# Shaping a nanobody interface against the protease Prp

A histidine on a β-strand lies at the centre of this site on Prp, the ribosomal processing cysteine protease of Bacillota. Around it, leucines and isoleucines offer nonpolar surface, while aspartates and lysines offer charged partners.

Target sequence: MIKIKIVRNSEQSMVEFSVTGHANTGPHGQDIVCAGISALTQTAVLGLDRHLGTKIHLDIASGNLKMCLLDNPDPLTDAVLETMLIGLTEIAKINPQSVRISEHRR

Starting nanobody: EVQLVESGGRLVRTGGSLRLSCAASGFTSSTYGMGWFRQAPGKEREVVAAIFFDDGSTWHADFVKGRFTISRDNAKNTVYLQMNSLKPEDTAVYYCAAYDRSRDRGIVTYWGQGTQVTVSS

The two are predicted to dock like this:
Amino acid sequence: MIKIKIVRNSEQSMVEFSVTGHANTGPHGQDIVCAGISALTQTAVLGLDRHLGTKIHLDIASGNLKMCLLDNPDPLTDAVLETMLIGLTEIAKINPQSVRISEHRR
Amino acid sequence: EVQLVESGGRLVRTGGSLRLSCAASGFTSSTYGMGWFRQAPGKEREVVAAIFFDDGSTWHADFVKGRFTISRDNAKNTVYLQMNSLKPEDTAVYYCAAYDRSRDRGIVTYWGQGTQVTVSS
Repeated sequence: MIKIKIVRNSEQSMVEFSVTGHANTGPHGQDIVCAGISALTQTAVLGLDRHLGTKIHLDIASGNLKMCLLDNPDPLTDAVLETMLIGLTEIAKINPQSVRISEHRR
Repeated sequence: EVQLVESGGRLVRTGGSLRLSCAASGFTSSTYGMGWFRQAPGKEREVVAAIFFDDGSTWHADFVKGRFTISRDNAKNTVYLQMNSLKPEDTAVYYCAAYDRSRDRGIVTYWGQGTQVTVSS
């Protein structure tokens, strides 16, 4: 089970997300669901960091990913992160036994 | 290698104040900021405050705004966390962190060993 956690602030902007319980990428690391999630989340992180220059905290350990904004969200960070969530939501709809998205309020 | 040593954690009463220090060494040109995190028992580590070297900007989590202030000395090798109006919920191990960005590894966070802050009711 891949668990995706979304954290929003009081203004409903996404300020944090995490991916845990990533499918094992060992000898059968051809899990298209895992690859899709990785592509969406890594692209969002790169967009925040390399394109927007957003201050972020990034923690990658044992196949888990956590991103926290260390900056005020704005329309550009919202566009990157909400686009990522749209893609993740479609993957979760197609794969309800493998992917779960939860939302939390900060 | 980046090395971080926290100090200043101790027992204080509710409503009290405390100043944490983080002595840092081994920074490179790719080190771009420092921060404070905390971890209470049974909880995930959470970011408390950050300071960035390029523009001097600071960031504080909403749960500490108005009470905690991150600052850096002019030599830029030490950061502080001034903690005022302390509450029992602030009890945690406080960690200093440094943010580094390299072309090979992307963003990497380095951690200190932590200093215990305990706020008695």

Residues are numbered sequentially along each chain, without an antibody numbering scheme. All structures and effects described here are computed predictions, untested by experiment.

In the starting model, the binder surrounds target His57 with framework residues Phe37 and Trp111 and with Tyr99 and Thr109 of CDR3, its third binding loop. Binder Val47, Phe52, Trp59 and Tyr99 gather around target Leu70. Binder Glu44, Asp54 and Arg101 form salt bridges with target Lys66, Lys55 and Asp49, respectively. Each step mutates the parent, meaning the best design so far, and is compared with it.

## Step 1: R101Y + I107W

These CDR3 mutations are predicted to impair binding severely. In the parent, Arg101 pairs with target Asp49, and Ile107 rests against target Asp49, Ile56 and Leu58. The variant cannot be placed reliably on Prp. Two large aromatic groups may be hard to accommodate together here.

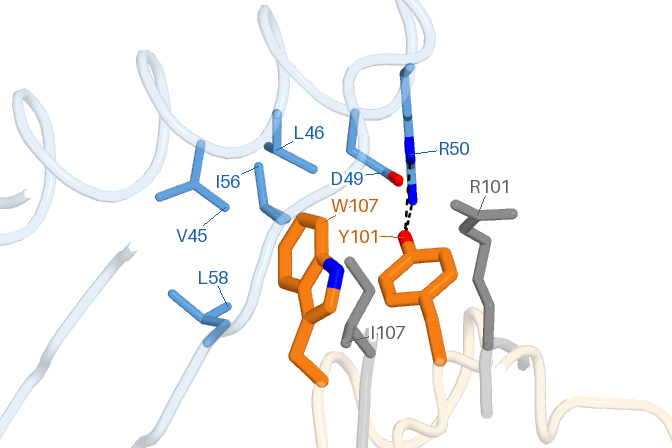
R101Y + I107W near target Asp49, Ile56 and Leu58, with old side chains gray, new ones orange and target residues blue. Each close-up shows one of several predicted models, with close polar atoms joined by dashes; a bond that most other predictions lack is treated as absent in the text.

## Step 2: I107W + T109V

Predicted binding is essentially unchanged by this CDR3 pair, so the parent stays. Binder Trp107 covers target Asp49, Ile56 and Leu58, as isoleucine does. Val109 only grazes target His57 and Leu58, losing threonine's closer contact with the histidine, while binder Arg101 adds packing against target Asp49. Tryptophan can therefore fit, suggesting that the difficulty in step 1 involves Tyr101 or the combination.

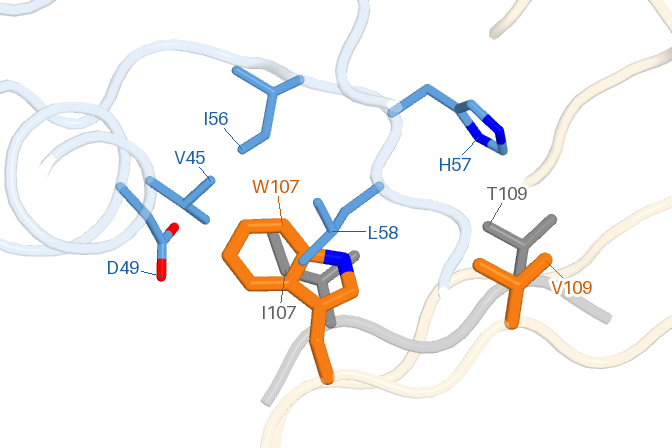
I107W + T109V beside target Asp49, Ile56, His57 and Leu58.

## Step 3: Y99S + I107N

The modelled interface deteriorates sharply with these CDR3 mutations, and no dependable binding arrangement emerges. The parent's Tyr99 lies against target His57 and Leu70, and its Ile107 meets a largely nonpolar patch. Serine and asparagine probably offer too little hydrophobic surface to replace them.

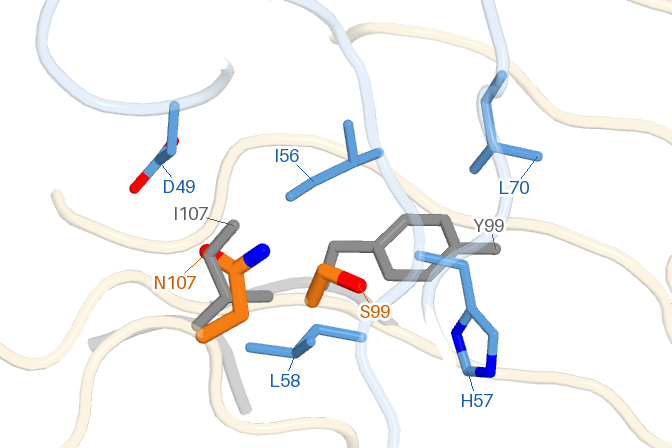
Y99S + I107N laid onto the parent's pose, near target His57, Leu58 and Leu70.

## Step 4: G33A + I107E

The predicted effect is strongly negative, leaving the binder's placement uncertain. Gly33 in CDR1 has no lasting target contact, so any effect of alanine may be indirect. Glutamate at binder position 107 would bring a negative charge close to target Asp49 and the nonpolar Ile56 and Leu58, a plausible penalty that this pair does not isolate.

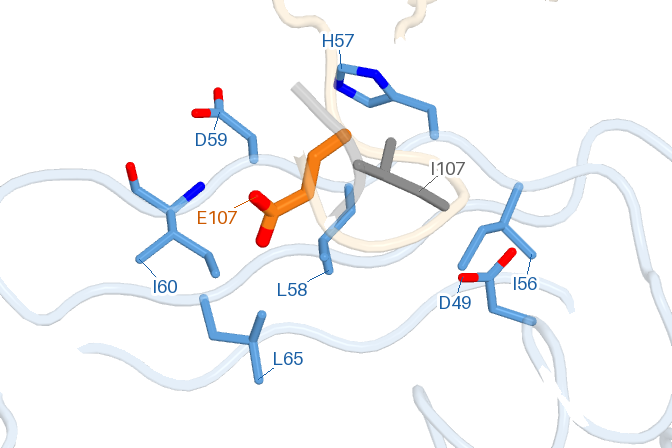
I107E laid onto the parent's pose, near target Asp49, Ile56 and Leu58.

## Step 5: A50W + W59Y

With these CDR2 mutations, the modelled interaction gets much weaker. The parent's Ala50 just reaches target Leu70, while Trp59 spreads over target Leu70 and Asp71. Tryptophan at position 50 may crowd this region, and tyrosine may cover less of it, but no trustworthy model of the complex is available to show either.

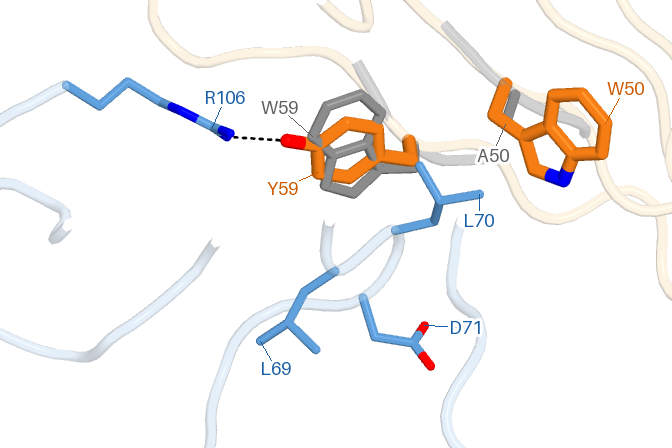
A50W + W59Y beside target Leu69, Leu70 and Asp71.

## Step 6: F52L + Y99M

This pair is predicted to impair binding greatly and yields no convincing complex. Binder Phe52 in CDR2 normally contacts target Lys55 and Leu70, and Tyr99 contacts target His57 and Leu70. Both replacements are hydrophobic, which suggests that ring shape or size matters at one or both positions.

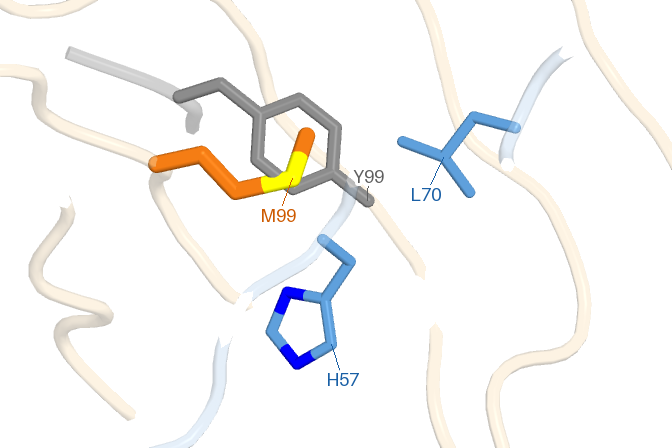
Y99M with target His57 and Leu70.

## Step 7: Y99L + T109F

The modelled interface deteriorates markedly. Both original CDR3 side chains lean on target His57, and the variant's contacts cannot be established. Removing one ring and adding another nearby may spoil the fit around the histidine.

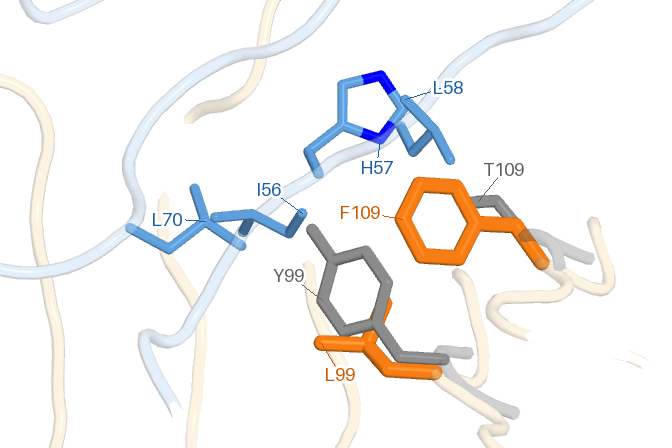
Y99L + T109F near target Ile56, His57, Leu58 and Leu70.

## Step 8: D54W + W59K

These CDR2 mutations have a large negative predicted effect, with no reliable docked arrangement. The binder gives up both the aspartate that pairs with target Lys55 and the ring that covers target Leu70 and Asp71. Lysine could in principle attract that target aspartate, but nothing indicates such compensation.

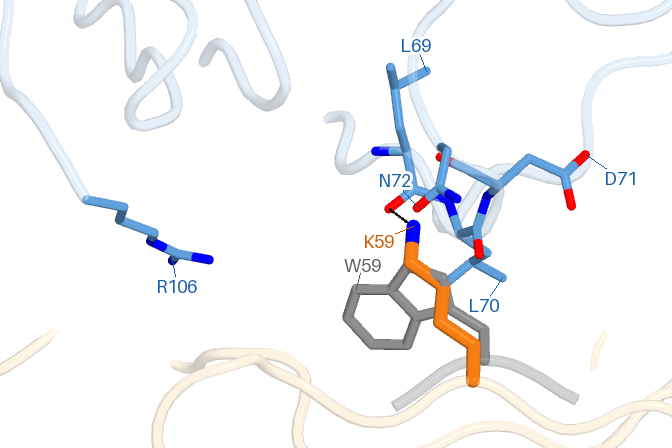
W59K near target Leu70, Asp71 and Asn72.

## Step 9: G33L + I107A

The modelled interaction becomes far weaker, and the binder's orientation is unresolved. Alanine offers less surface than Ile107 to target Asp49, Ile56 and Leu58. Binder Gly33 has no stable contact to lose, but a leucine there might disturb neighbouring loops. The starting design is still the parent.

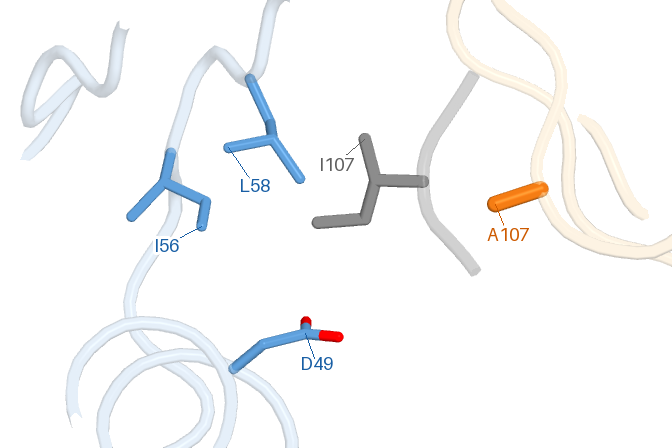
I107A laid onto the parent's pose, with target Asp49, Ile56 and Leu58.

## Step 10: R101K + T109D

This CDR3 pair is predicted to improve binding greatly, and the variant becomes the parent. Neither new side chain holds a steady target contact: the salt bridge from Arg101 to target Asp49 disappears, as does the packing of Thr109 against target His57.

Instead, the binder shifts. Its Arg105 takes over the bridge to target Asp49, and its Gly106 backbone forms hydrogen bonds with target His57 and the backbone of target Leu58. Binder Tyr99 stops packing against target His57 and Leu70, and Ile107 leaves target Asp49. The new polar contacts appear to outweigh these losses, although neither mutation can be credited alone.

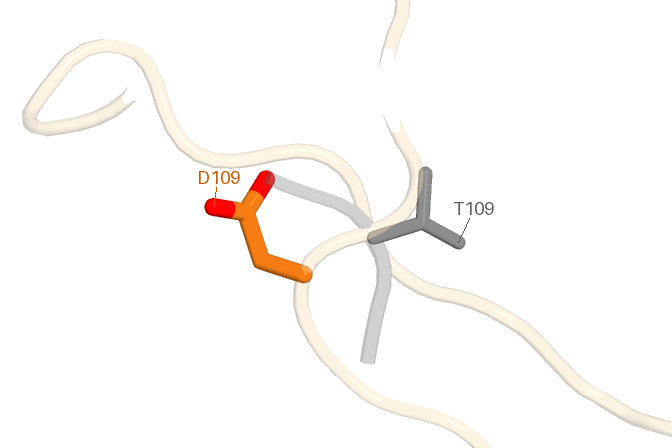
T109D with the old binder laid onto the new pose and no target residue near enough to draw.

## Step 11: T31I + D104Q

The modelled interface improves, and both mutations are carried forward. Position 31 in CDR1 makes no persistent contact before or after. In CDR3, Gln104 brushes target Leu58 and Ile60, whereas aspartate has no steady partner. A neutral amide may suit these nonpolar neighbours better, but such light contact does not fully explain the gain.

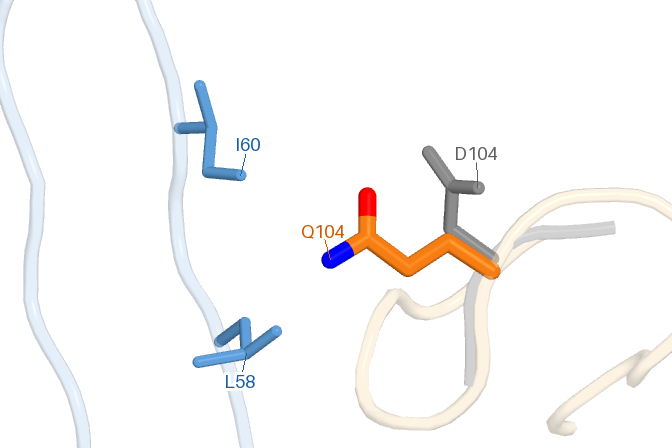
D104Q beside target Leu58 and Ile60.

## Step 12: D54P + Y99F

The predicted effect is strongly negative. In the current parent, Tyr99 forms a hydrogen bond with target His57; phenylalanine lacks the hydroxyl and only skims target His57 and Leu70. Proline at binder position 54 also removes the salt bridge to target Lys55. These polar losses probably outweigh the closer packing of binder Gln104 against target Leu58.

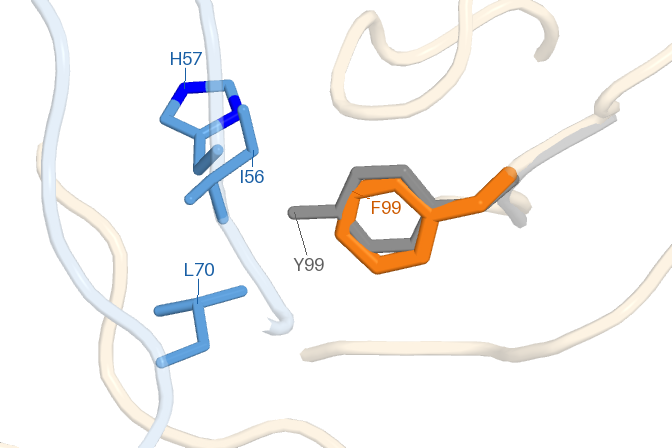
Y99F with target Ile56, His57 and Leu70.

## Step 13: D54E + V108K

The modelled interaction gets much weaker. Binder Glu54 keeps the negative charge but loses target Lys55. In CDR3, Val108 lightly touches target His57, whereas Lys108 lies against target Ile60 in a shifted complex.

Framework Arg45 gains a salt bridge to target Asp59 and a backbone hydrogen bond to target Lys66, and binder Val47 meets target His57. However, binder Gly106 loses its hydrogen bond to that histidine. The new contacts seem a poor exchange for the old.

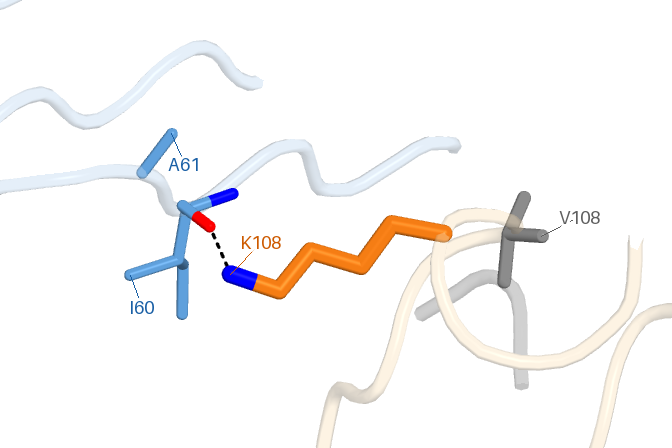
V108K near target Ile60 and Ala61, with the old binder laid onto the new pose.

## Step 14: D54E + R105F

These mutations are predicted to impair binding. In CDR3, Phe105 preserves arginine's packing against target Asp49 but cannot form its salt bridge, and Glu54 again fails to engage target Lys55. A bridge gained between binder Glu44 and target Lys66 apparently does not repay the lost charge pairing.

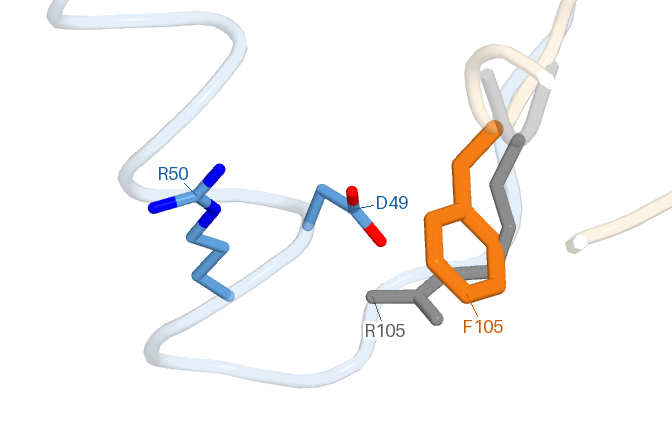
R105F beside target Asp49 and Arg50.

## Step 15: D54E + Y99D

Here the modelled interface deteriorates severely. Both new acidic side chains lack stable partners, so the bridge to target Lys55 and the hydrogen bond to target His57 vanish. Binder Arg105 also loses its packing against target Asp49. Aspartate is probably too short to stand in for tyrosine.

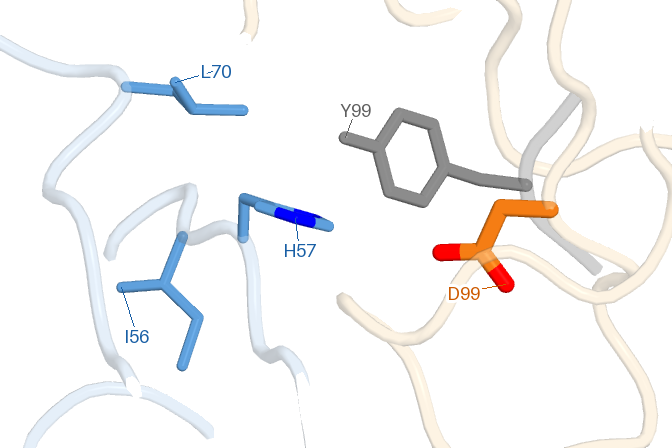
Y99D with target Ile56, His57 and Leu70.

## Step 16: D54S + G106R

A large negative effect is predicted, and the binder moves. Its Arg106 merely grazes target Leu58, without glycine's backbone hydrogen bonds, and Ser54 loses target Lys55. Binder Ser57 gains a hydrogen bond to that lysine, but Tyr99 loses its bond to target His57, and Trp59 and Arg105 lose packing against target Asp71 and Asp49, respectively. Glycine may permit a close backbone approach that arginine obstructs.

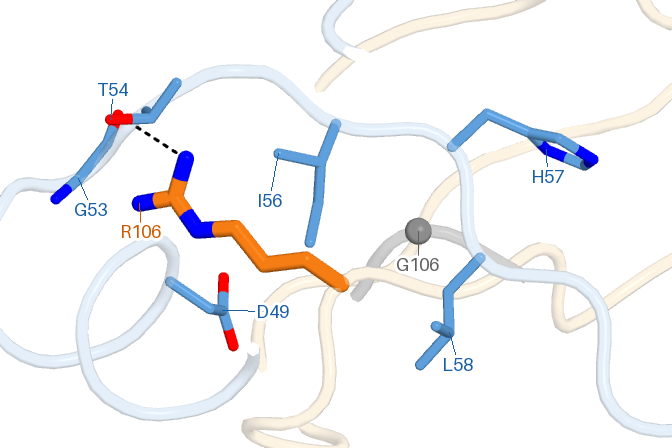
G106R near target Asp49, Ile56, His57 and Leu58.

## Step 17: D54S + Y99A

The modelled interaction weakens greatly, and no credible placement remains. Serine cannot reproduce the binder's salt bridge to target Lys55, nor can alanine supply tyrosine's hydrogen bond to target His57. Losing these anchors together is a likely explanation.

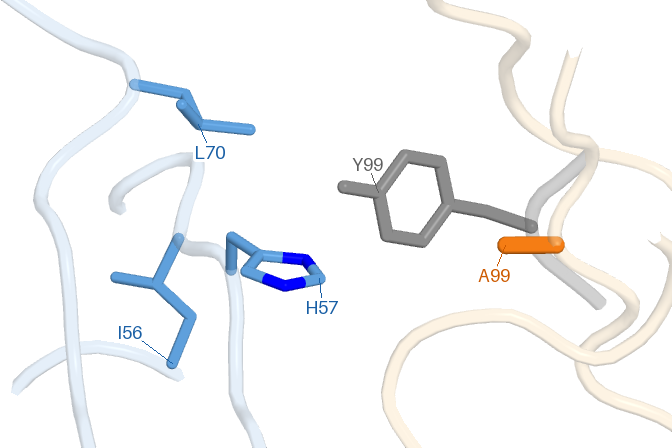
Y99A laid onto the parent's pose, near target Ile56, His57 and Leu70.

## Step 18: F52D + D54W

This CDR2 pair is predicted to impair binding heavily, leaving the complex ill defined. The parent's Phe52 rests on target Lys55 and Leu70, while Asp54 pairs with the lysine. The loop still carries an aromatic and an acidic residue at these positions, so their exact placement probably matters.

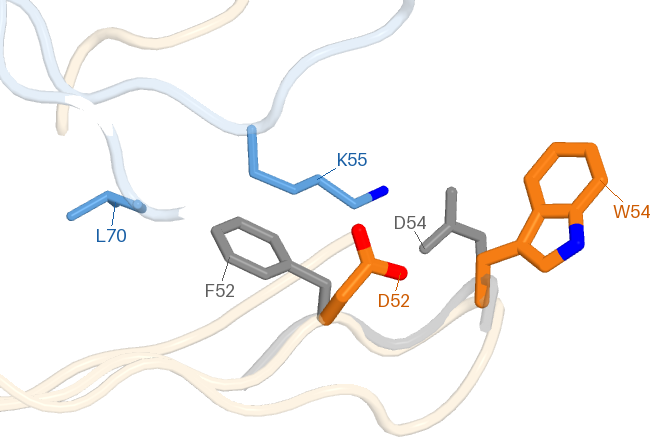
F52D + D54W laid onto the parent's pose, with target Lys55 and Leu70.

## Step 19: Q104L + I107A

The predicted effect of this CDR3 pair is negative. Binder Leu104 sits more firmly against target Leu58 than glutamine does, but Ala107 retains only a trace of isoleucine's contact with it. Binder Glu44 also gains a bridge to target Lys66. Packing from position 104 may be an inadequate substitute for packing from 107.

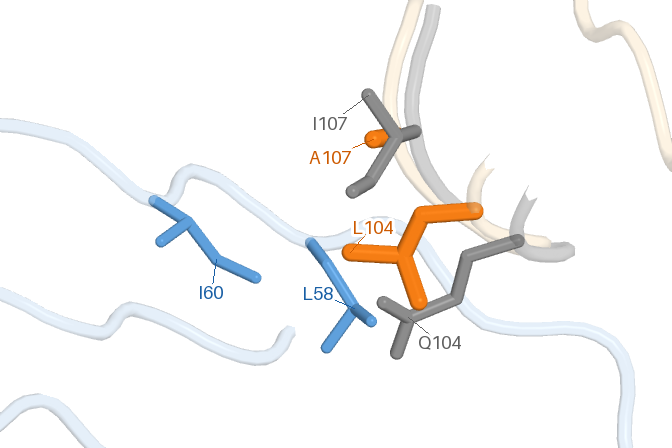
Q104L + I107A beside target Leu58 and Ile60.

## What Prp wants from a binder

The best design is the parent established in step 11, T31I + R101K + D104Q + T109D. It is predicted to bind far better than the starting nanobody, with a confidently modelled interface.

Final sequence: EVQLVESGGRLVRTGGSLRLSCAASGFTSSIYGMGWFRQAPGKEREVVAAIFFDDGSTWHADFVKGRFTISRDNAKNTVYLQMNSLKPEDTAVYYCAAYDKSRQRGIVDYWGQGTQVTVSS

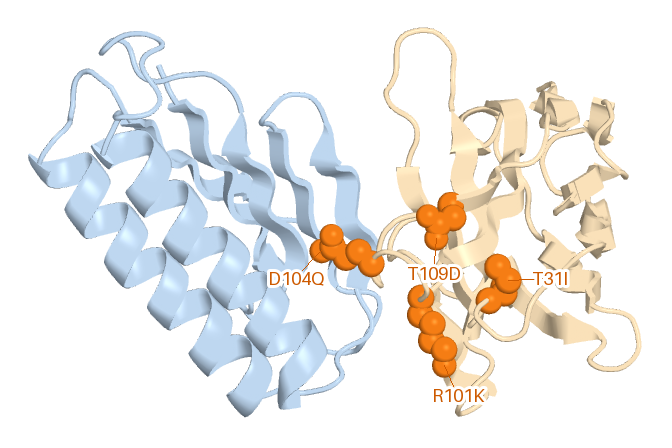
The final complex, with the target pale blue, the binder pale orange and side chains that differ from the start as orange spheres.

The predictions favor a CDR3 that brings its backbone to the target strand. Binder Gly106 forms hydrogen bonds with target His57 and Leu58, flanked by a positive Arg105 for target Asp49 and a hydrophobic Ile107 for target Leu58. Binder Phe37 packs against the histidine, and Tyr99 offers it a hydrogen bond. The backbone approach appears with Lys101 and Asp109, and Ile31 with Gln104 adds a further predicted gain, although these residues make little or no contact.

On the neighbouring target loops, the models favor nonpolar cover for Leu70 from binder Val47, Phe52 and Trp59, and a short acidic side chain, binder Asp54, for target Lys55. Even glutamate fails to keep that bridge.

The predictions argue against replacing binder Asp54 or Tyr99, removing the CDR2 rings, adding bulk at position 50 or 106, neutralizing Arg105, or making position 107 small or polar. Because all mutations come in pairs, these preferences for individual positions remain inferences.